# Fitting an antibody to the surface of ZapA

The antibody Fv in this study covers a helical stretch of ZapA, a cell division protein from Pseudomonadota, along with nearby loop and strand residues. All structures and binding effects described here come from computation, and none has been measured.

ZapA sequence: MAQQLPYEVITATGEKISFEFPLHAETQSAMRVSQLLTAVLGVVDRELRVLGNTANGDVMQALAMALAVRTAMLHAPYAVGRRLATDLAVGALGAAAHCVRDQGSVGHG

Starting antibody: VH: QVQLQESGPGLVKPSQTLSLTCSFSGFSASPVYINIGWIRQPSGKGLEWLAHIAVADRKIYNPSLKSRLTISKDTSKNQVSLKITSVTAADTAVYFCAHKGMFKQILAYWGQGTLVTVSS VL: DIQMTQSTSSLSASVGDRVTITCRASQSIESVLNWYQQKPGKAVKLLIYYESNLQSGVPSRFSGSGSGTDYTLTISSLQQEDFATYFCQQDYSDPLTFGQGTKLEIK

Computed backbone of the complex, before any changes:
């Protein structure tokens, strides 16, 4: 059983950022979580390229509001869903604080 | 399967500190998501929640007892500990630890309990 | 703090009876209400979570209902092994609190 989800992103400047996100025992599919995460980040990245000059604070607000919307859609009492969402966010942000950055090699070729 | 086992001193003298340990096993969750709580039951009485330690070591205490309680987690030993200072006869109870699952946020797994008697 | 009241401390019934145990919260708890069973010398067992959801492994004769401040646990046909003490518990807000318990005894 997987307790962590390794995840990697490459920045526009070629920097590689590696994460070890915690997974809980009730995770049904780590692969599906990874696929969804990639899809969400890809959509955000595409929108930022199209719109240009979007403030980082606005991006962070949109992501937080997306979590809130999904939480409100759960078939559970809202107080329970809010605690779940808060706990997941805290776990992921805690892991992000320990990410490993590795500058990629960029040559003239 | 999740299993929980309380251990405690059995007998504690008034004014001393009561120390309890909950040993847990059968989990596959990241230690950051483990949520263990403590509940006590005086003889012939109801259940009283004391504290629990949640994600990222977030500690929540019963406000009526907060000044006397300390909860901590040692993930290397798979243990959660509770200390209660300045005990009196009113602290005589069976002490339970219980695991609150992440998705359902319910206390589905309880230990058997350990009796602590405060007596001179 | 949210106070949970089980107005009946003891209830007598016979095997085969339909039994209803009630629980009242001092304020609305939005169905974040759990029911537990406790037998002497045994661990506490979760029966019902969030008002009406049956925990895995719990017989279907147990059911829960209610809303707002008023909740009930029903045992549709009492069995010998159901004689125990039953607690309600809210987890809507901290501190989480339990009712005083209702002891179900053989008539």
């Amino acid at each position: 059983m997987a307790q962590q989800l390794p995840y990697e992103v490459i920045t526009a400047t070629g920097e590689k950022i590696s994460f070890e996100f915690p997974l809980h025992a009730e995770t049904q599919s780590a692969m599906r979580v990874s696929q969804l995460l990639t899809a969400v980040l890809g959509v955000v990245d595409r929108e930022l390229r199209v719109l240009g000059n979007t403030a980082n604070g606005d991006v962070m607000q949109a992501l937080a509001m997306a979590l809130a919307v999904r939480t409100a859609m759960l078939h559970a009492p809202y107080a329970v869903g809010r605690r779940l969402a808060t706990d997941l966010a805290v776990g992921a942000l805690g892991a992000a604080a320990h990410c490993v950055r590795d500058q990629g090699s960029v040559g003239h070729g | 399967q999740v299993q929980l086992q309380e251990s405690g001193p059995g007998l504690v003298k008034p004014s001393q500190t009561l120390s309890l340990t909950c040993s847990f096993s059968g989990f596959s969750a990241s230690p950051v998501y483990i949520n263990i709580g403590w509940i006590r039951q005086p003889s012939g009485k109801g259940l009283e929640w004391l504290a629990h330690i949640a994600v990222a070591d977030r500690k929540i205490y019963n406000p009526s007892l907060k000044s006397r309680l300390t909860i901590s987690k040692d993930t290397s030993k798979n243990q959660v500990s509770l200390k209660i200072t300045s005990v009196t006869a009113a602290d005589t109870a069976v002490y339970f630890c219980a695991h609150k699952g992440m998705f359902k946020q319910i206390l589905a797994y309880w230990g058997q309990g350990t009796l602590v008697t405060v007596s001179s | 703090d949210i106070q949970m009241t089980q107005s009946t401390s003891s209830l007598s019934a016979s095997v085969g009876d339909r039994v209803t145990i009630t629980c009242r919260a001092s304020q609305s708890i939005e169905s974040v209400l759990n029911w537990y069973q406790q037998k002497p010398g045994k661990a506490v067992k979760l029966l019902i979570y969030y008002e009406s959801n049956l925990q895995s492994g719990v017989p279907s004769r147990f059911s829960g209902s209610g809303s707002g401040t008023d909740y009930t646990l029903t045992i549709s046909s009492l069995q010998q092994e159901d004689f125990a003490t039953y607690f309600c518990q809210q987890d809507y807000s901290d501190p989480l609190t339990f009712g005083q318990g209702t002891k179900l005894e053989i008539k």

Antibody residues are marked heavy or light, and all others belong to ZapA. Numbering runs sequentially along each chain. Every round modifies the reference, the best design so far, and is compared with it.

## 1. What happens on changing heavy Ser30 to Asp?

This CDR-H1 serine rests on Pro22 and shares a backbone hydrogen bond with Leu23. Predicted affinity is about the same, so the reference stands. Aspartate keeps both contacts and adds a hydrogen bond to Gln4, which may only replace a bond to water.

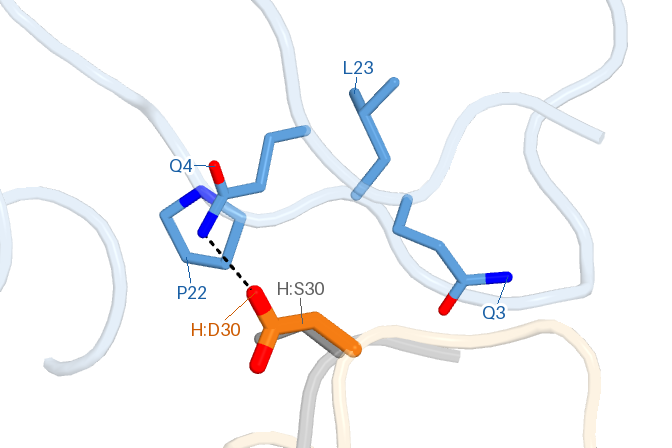
Heavy Ser30 to Asp near Gln3, Gln4, Pro22 and Leu23, with the old side chain gray, the new one orange and ZapA residues blue. These views use one predicted model apiece and draw its polar contacts as dashes; some don't hold up in repeat predictions, and the text doesn't count them.

## 2. How does heavy Met102 to Leu fare?

In CDR-H3, the methionine lies against His24, Leu84, Asp87 and Leu88. Predicted binding hardly changes, and methionine stays. Leucine loses only the Leu88 contact, and its similar nonpolar bulk probably does much the same job.

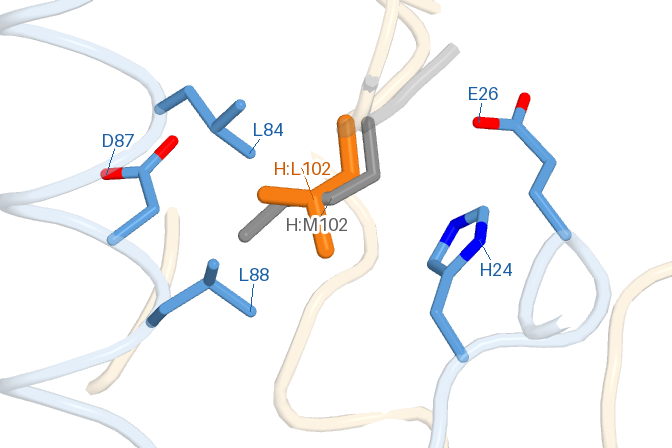
Heavy Met102 to Leu among His24, Leu84, Asp87 and Leu88.

## 3. What about heavy Ser30 to His, heavy Met102 to Tyr and heavy Gln105 to Tyr?

The serine meets Pro22 and Leu23, and the methionine spans His24 and the helix. The CDR-H3 glutamine contacts Val80 and Arg83 and hydrogen-bonds to Asp87. The combination is predicted to weaken binding and is dropped. Its pose is uncertain, though the two tyrosines may crowd the helix.

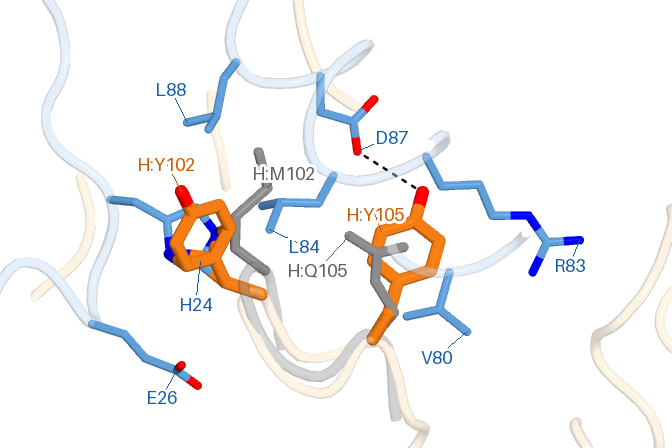
Heavy Met102 to Tyr and heavy Gln105 to Tyr near His24, Arg83, Leu84 and Asp87.

## 4. What follows from heavy Ser30 to Arg, heavy Phe103 to Tyr and light Tyr50 to Ala?

The serine adjoins Pro22 and Leu23. The CDR-H3 phenylalanine contacts His24, Glu26 and Leu84, while the CDR-L2 tyrosine covers Pro77 and Val80. Predicted affinity is much lower, and the reference holds. The variant cannot be placed reliably. Losing the light-chain ring could cost nonpolar packing, but no substitution is tested alone.

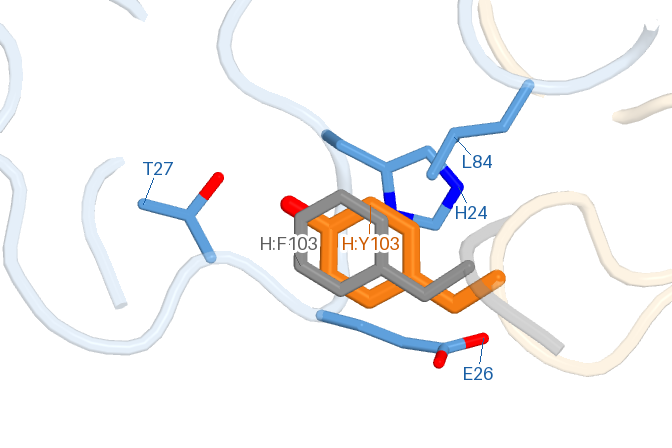
Heavy Phe103 to Tyr beside His24, Glu26, Thr27 and Leu84.

## 5. How do heavy Ala29 to Leu, light Glu30 to Met and light Val32 to Met combine?

The CDR-H1 alanine sits against His24 and Ala25. In CDR-L1, the glutamate grazes Pro77 and the valine contacts Pro77 and Val80. This set is expected to reduce affinity sharply and is discarded. With no dependable pose, one can only suggest that methionine fits poorly where the compact valine sits.

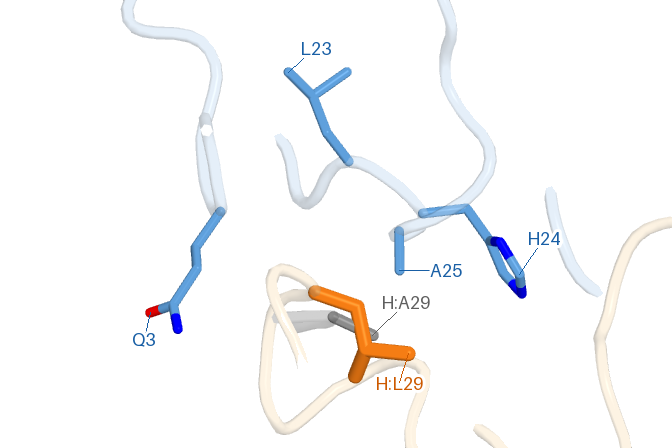
Heavy Ala29 to Leu near Gln3, Leu23, His24 and Ala25.

## 6. What comes of heavy Ser30 to Gly, heavy Tyr33 to Lys and heavy Val55 to Lys?

The serine and the CDR-H1 tyrosine both meet Pro22 and Leu23, with the tyrosine also reaching His24, Leu88 and Gly91. The CDR-H2 valine touches Asp87 and Val90. The modelled interface deteriorates, so nothing is kept. The new contacts are uncertain, but lysine is probably a poor replacement for a broad aromatic surface.

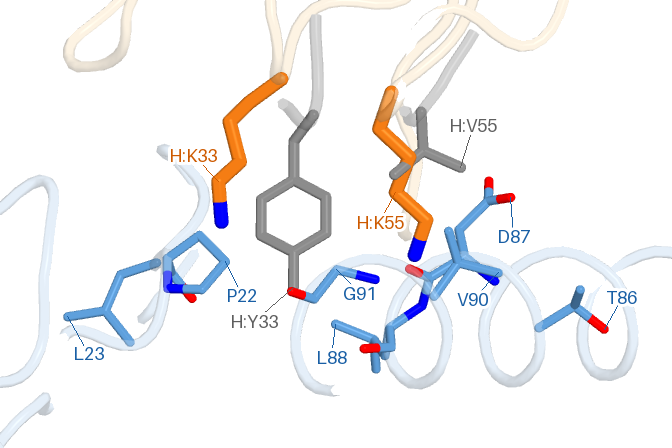
Heavy Tyr33 to Lys and heavy Val55 to Lys, overlaid on the reference pose, near Pro22, Asp87, Leu88 and Val90.

## 7. What does light Glu30 to Asp do?

The glutamate only brushes Pro77. Shortening it leaves predicted affinity essentially level, and the reference is retained. Aspartate skims Pro77 and Tyr78, apparently too lightly for side-chain length to matter.

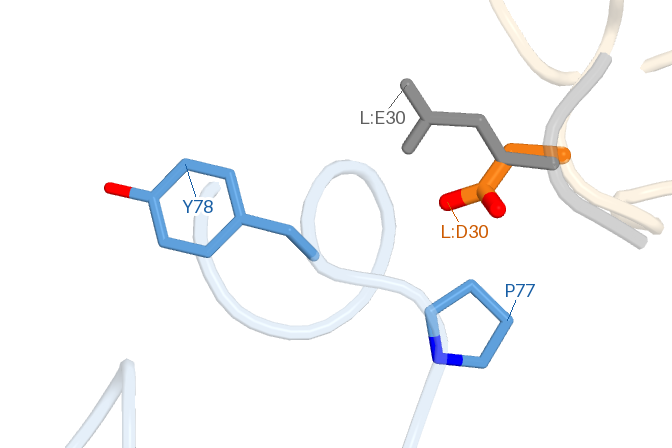
Light Glu30 to Asp beside Pro77 and Tyr78.

## 8. What about heavy Ser28 to Ile, heavy Tyr33 to Ile and heavy Gln105 to Tyr?

This CDR-H1 serine grazes Met1, Gln3 and Ala25. The tyrosine bridges the Pro22 segment and the helix, where the glutamine meets Val80, Arg83 and Asp87. Together the substitutions are predicted to impair binding severely, and they are set aside. No trustworthy pose emerges. As rounds 3 and 6 also suggest, the original tyrosine or glutamine may be hard to replace.

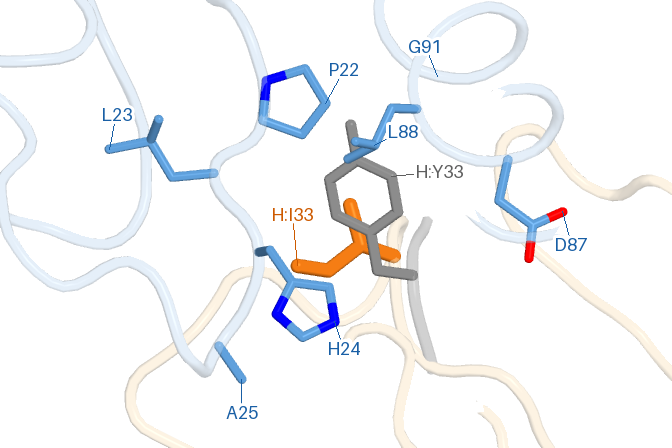
Heavy Tyr33 to Ile among Pro22, Leu23, His24, Leu88 and Gly91.

## 9. How does heavy Ala29 to His compare?

The alanine lies against His24 and Ala25. Expected affinity is much the same, so alanine remains. Histidine touches the same pair, which suggests room for a larger residue but little to gain from one.

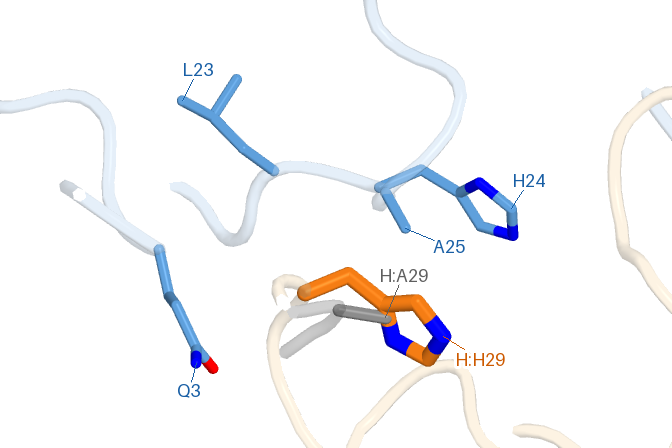
Heavy Ala29 to His near Gln3, Leu23, His24 and Ala25.

## 10. What results from heavy Ser30 to Asn, light Glu30 to Asp and light Tyr92 to Val?

The serine contacts Pro22 and Leu23, the glutamate brushes Pro77, and the CDR-L3 tyrosine rests on Ala79. Predicted binding holds steady, and the reference stays.

Asparagine keeps Pro22 but hydrogen-bonds to the Gln3 backbone in place of Leu23. Aspartate skims Pro77 and Tyr78, and valine scarcely reaches Ala79. Heavy Ala29 loses its packing against His24, as does light Tyr50 against Pro77. These contacts appear dispensable, unless the new bond offsets their loss.

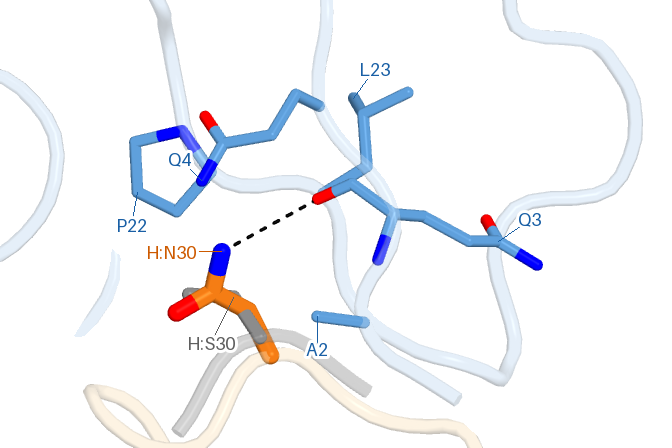
Heavy Ser30 to Asn near Gln3, Gln4, Pro22 and Leu23.

## 11. What happens on changing heavy Ala54 to Lys?

This CDR-H2 alanine has no consistent contact with ZapA. The substitution is predicted to strengthen binding greatly, and the variant becomes the reference.

Lysine forms a salt bridge with Asp87, which already pairs with heavy Arg58, and heavy Tyr33 gains a hydrogen bond to the Leu88 backbone. The likely reason for the gain is that a long, positive side chain reaches a carboxylate that alanine cannot.

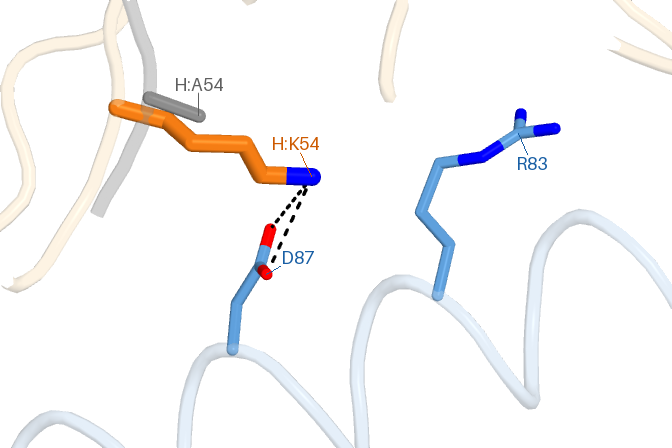
Heavy Ala54 to Lys beside Arg83 and Asp87.

## 12. How does heavy Lys100 to Arg fare?

The CDR-H3 lysine sits close to Arg83, another positive charge. Predicted affinity is higher with arginine, which is carried forward.

The like charges remain close, so the direct contact does not explain the result. Heavy Gln105 gains a hydrogen bond to Arg83 and packing against Leu84, while heavy Phe103 loses Leu84. The benefit may come from the loop settling differently.

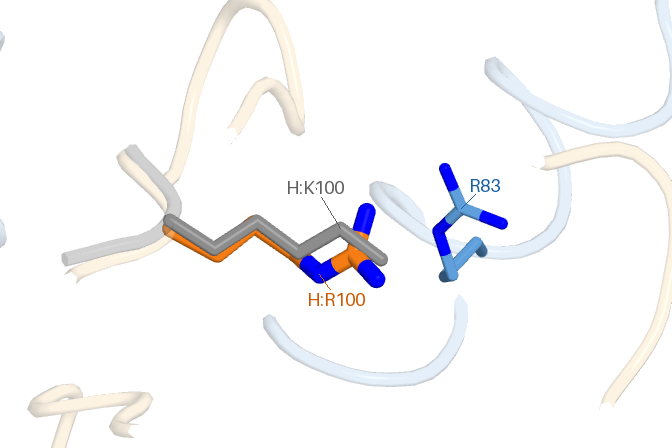
Heavy Lys100 to Arg beside Arg83.

## 13. What comes of heavy Ser28 to Gly, heavy Ser30 to Trp and heavy Val55 to Asn?

The first serine grazes Met1 and Gln3, the second meets Pro22 and Leu23, and the valine touches Asp87 and Val90. The modelled interface deteriorates, and the variant is dropped.

Neither glycine nor tryptophan stays in contact with ZapA, while asparagine hydrogen-bonds to the Asp87 backbone. Heavy Ala29 loses its packing against Ala25. The lost packing probably outweighs that bond and the new contacts of heavy Arg58, heavy Met102 and heavy Phe103.

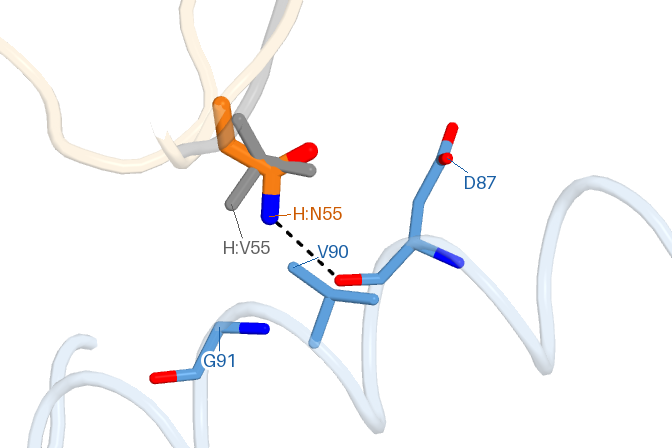
Heavy Val55 to Asn near Asp87, Val90 and Gly91.

## 14. How do heavy Ala56 to Gly, heavy Phe103 to Leu and light Glu51 to Ala combine?

The CDR-H2 alanine brushes Val90, and the CDR-L2 glutamate makes no lasting contact. The phenylalanine now rests on Glu26, with a backbone hydrogen bond to it. The set is expected to enhance affinity, and all three substitutions enter the reference.

Leucine keeps the Glu26 contacts and adds His24 and Leu84, while heavy Gln105 regains its hydrogen bond to Asp87. Contacts at the other two sites are unchanged. Leucine may fit more easily between ZapA's loop and helix, but its contribution cannot be separated from theirs.

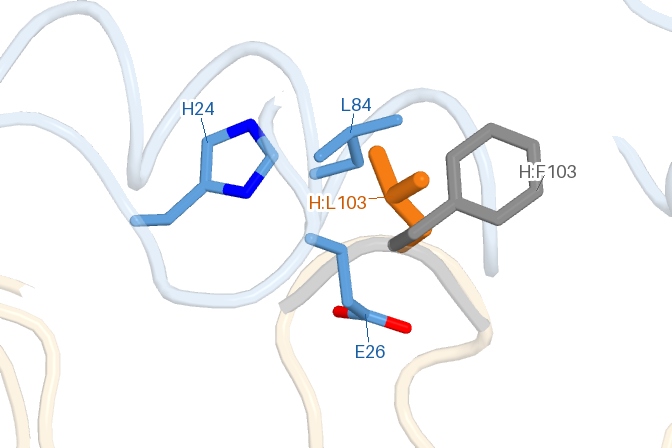
Heavy Phe103 to Leu among His24, Glu26 and Leu84.

## 15. What about heavy Ser28 to Gly, heavy Ala29 to Val and heavy Leu103 to Ile?

The serine skims ZapA's N-terminus and Ala25, the alanine contacts His24 and Ala25, and the leucine meets His24, Glu26 and Leu84. Predicted affinity barely moves, so the reference stands.

Glycine grazes His24 and Ala25, and valine trades alanine's packing for a backbone hydrogen bond to Gln3. Isoleucine loses only Leu84, suggesting that this contact is not essential here.

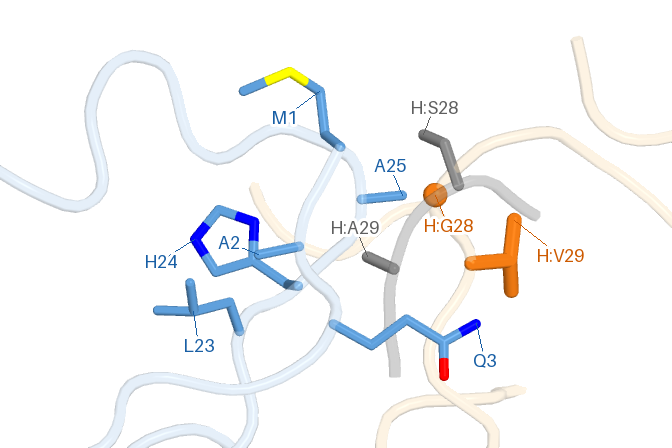
Heavy Ala29 to Val and heavy Ser28 to Gly near Met1, Gln3, His24 and Ala25.

## What does ZapA want from a binder?

The best design comes from round 14, with predicted affinity far higher than at the start. It carries heavy Lys54, heavy Gly56, heavy Arg100, heavy Leu103 and light Ala51.

Its sequence: VH: QVQLQESGPGLVKPSQTLSLTCSFSGFSASPVYINIGWIRQPSGKGLEWLAHIKVGDRKIYNPSLKSRLTISKDTSKNQVSLKITSVTAADTAVYFCAHRGMLKQILAYWGQGTLVTVSS VL: DIQMTQSTSSLSASVGDRVTITCRASQSIESVLNWYQQKPGKAVKLLIYYASNLQSGVPSRFSGSGSGTDYTLTISSLQQEDFATYFCQQDYSDPLTFGQGTKLEIK

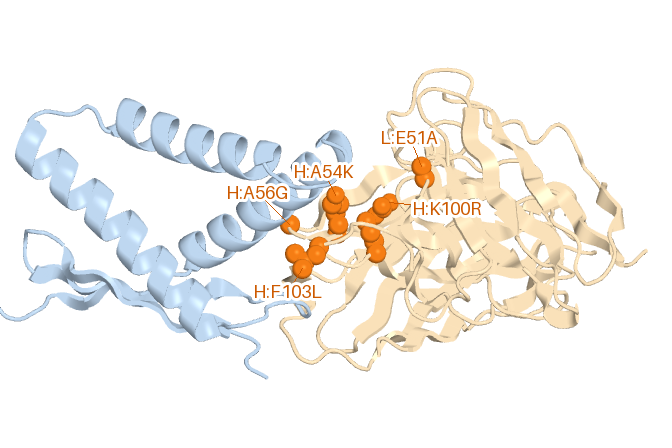
The final complex, with ZapA pale blue, the antibody pale orange and side chains that differ from the start as orange spheres.

The predictions most clearly favor positive charge within reach of Asp87, supplied by heavy Lys54 alongside heavy Arg58. Arg83 pairs with acidic light Asp91 and polar heavy Gln105, and arginine is preferred to lysine at nearby heavy position 100.

Around these charges, the favored design bridges the His24 region and the helix with aromatic heavy Tyr33 and nonpolar heavy Met102 and heavy Leu103. Heavy Val55 covers Val90, while light Val32 and light Tyr50 cover Pro77 and Val80.

Single substitutions at heavy positions 29 and 30 or light position 30 offer little predicted gain. The predictions disfavor combinations that remove the rings of heavy Tyr33 or light Tyr50, replace heavy Val55 or light Val32, or put tyrosine at heavy position 105, although none of these changes is tested alone.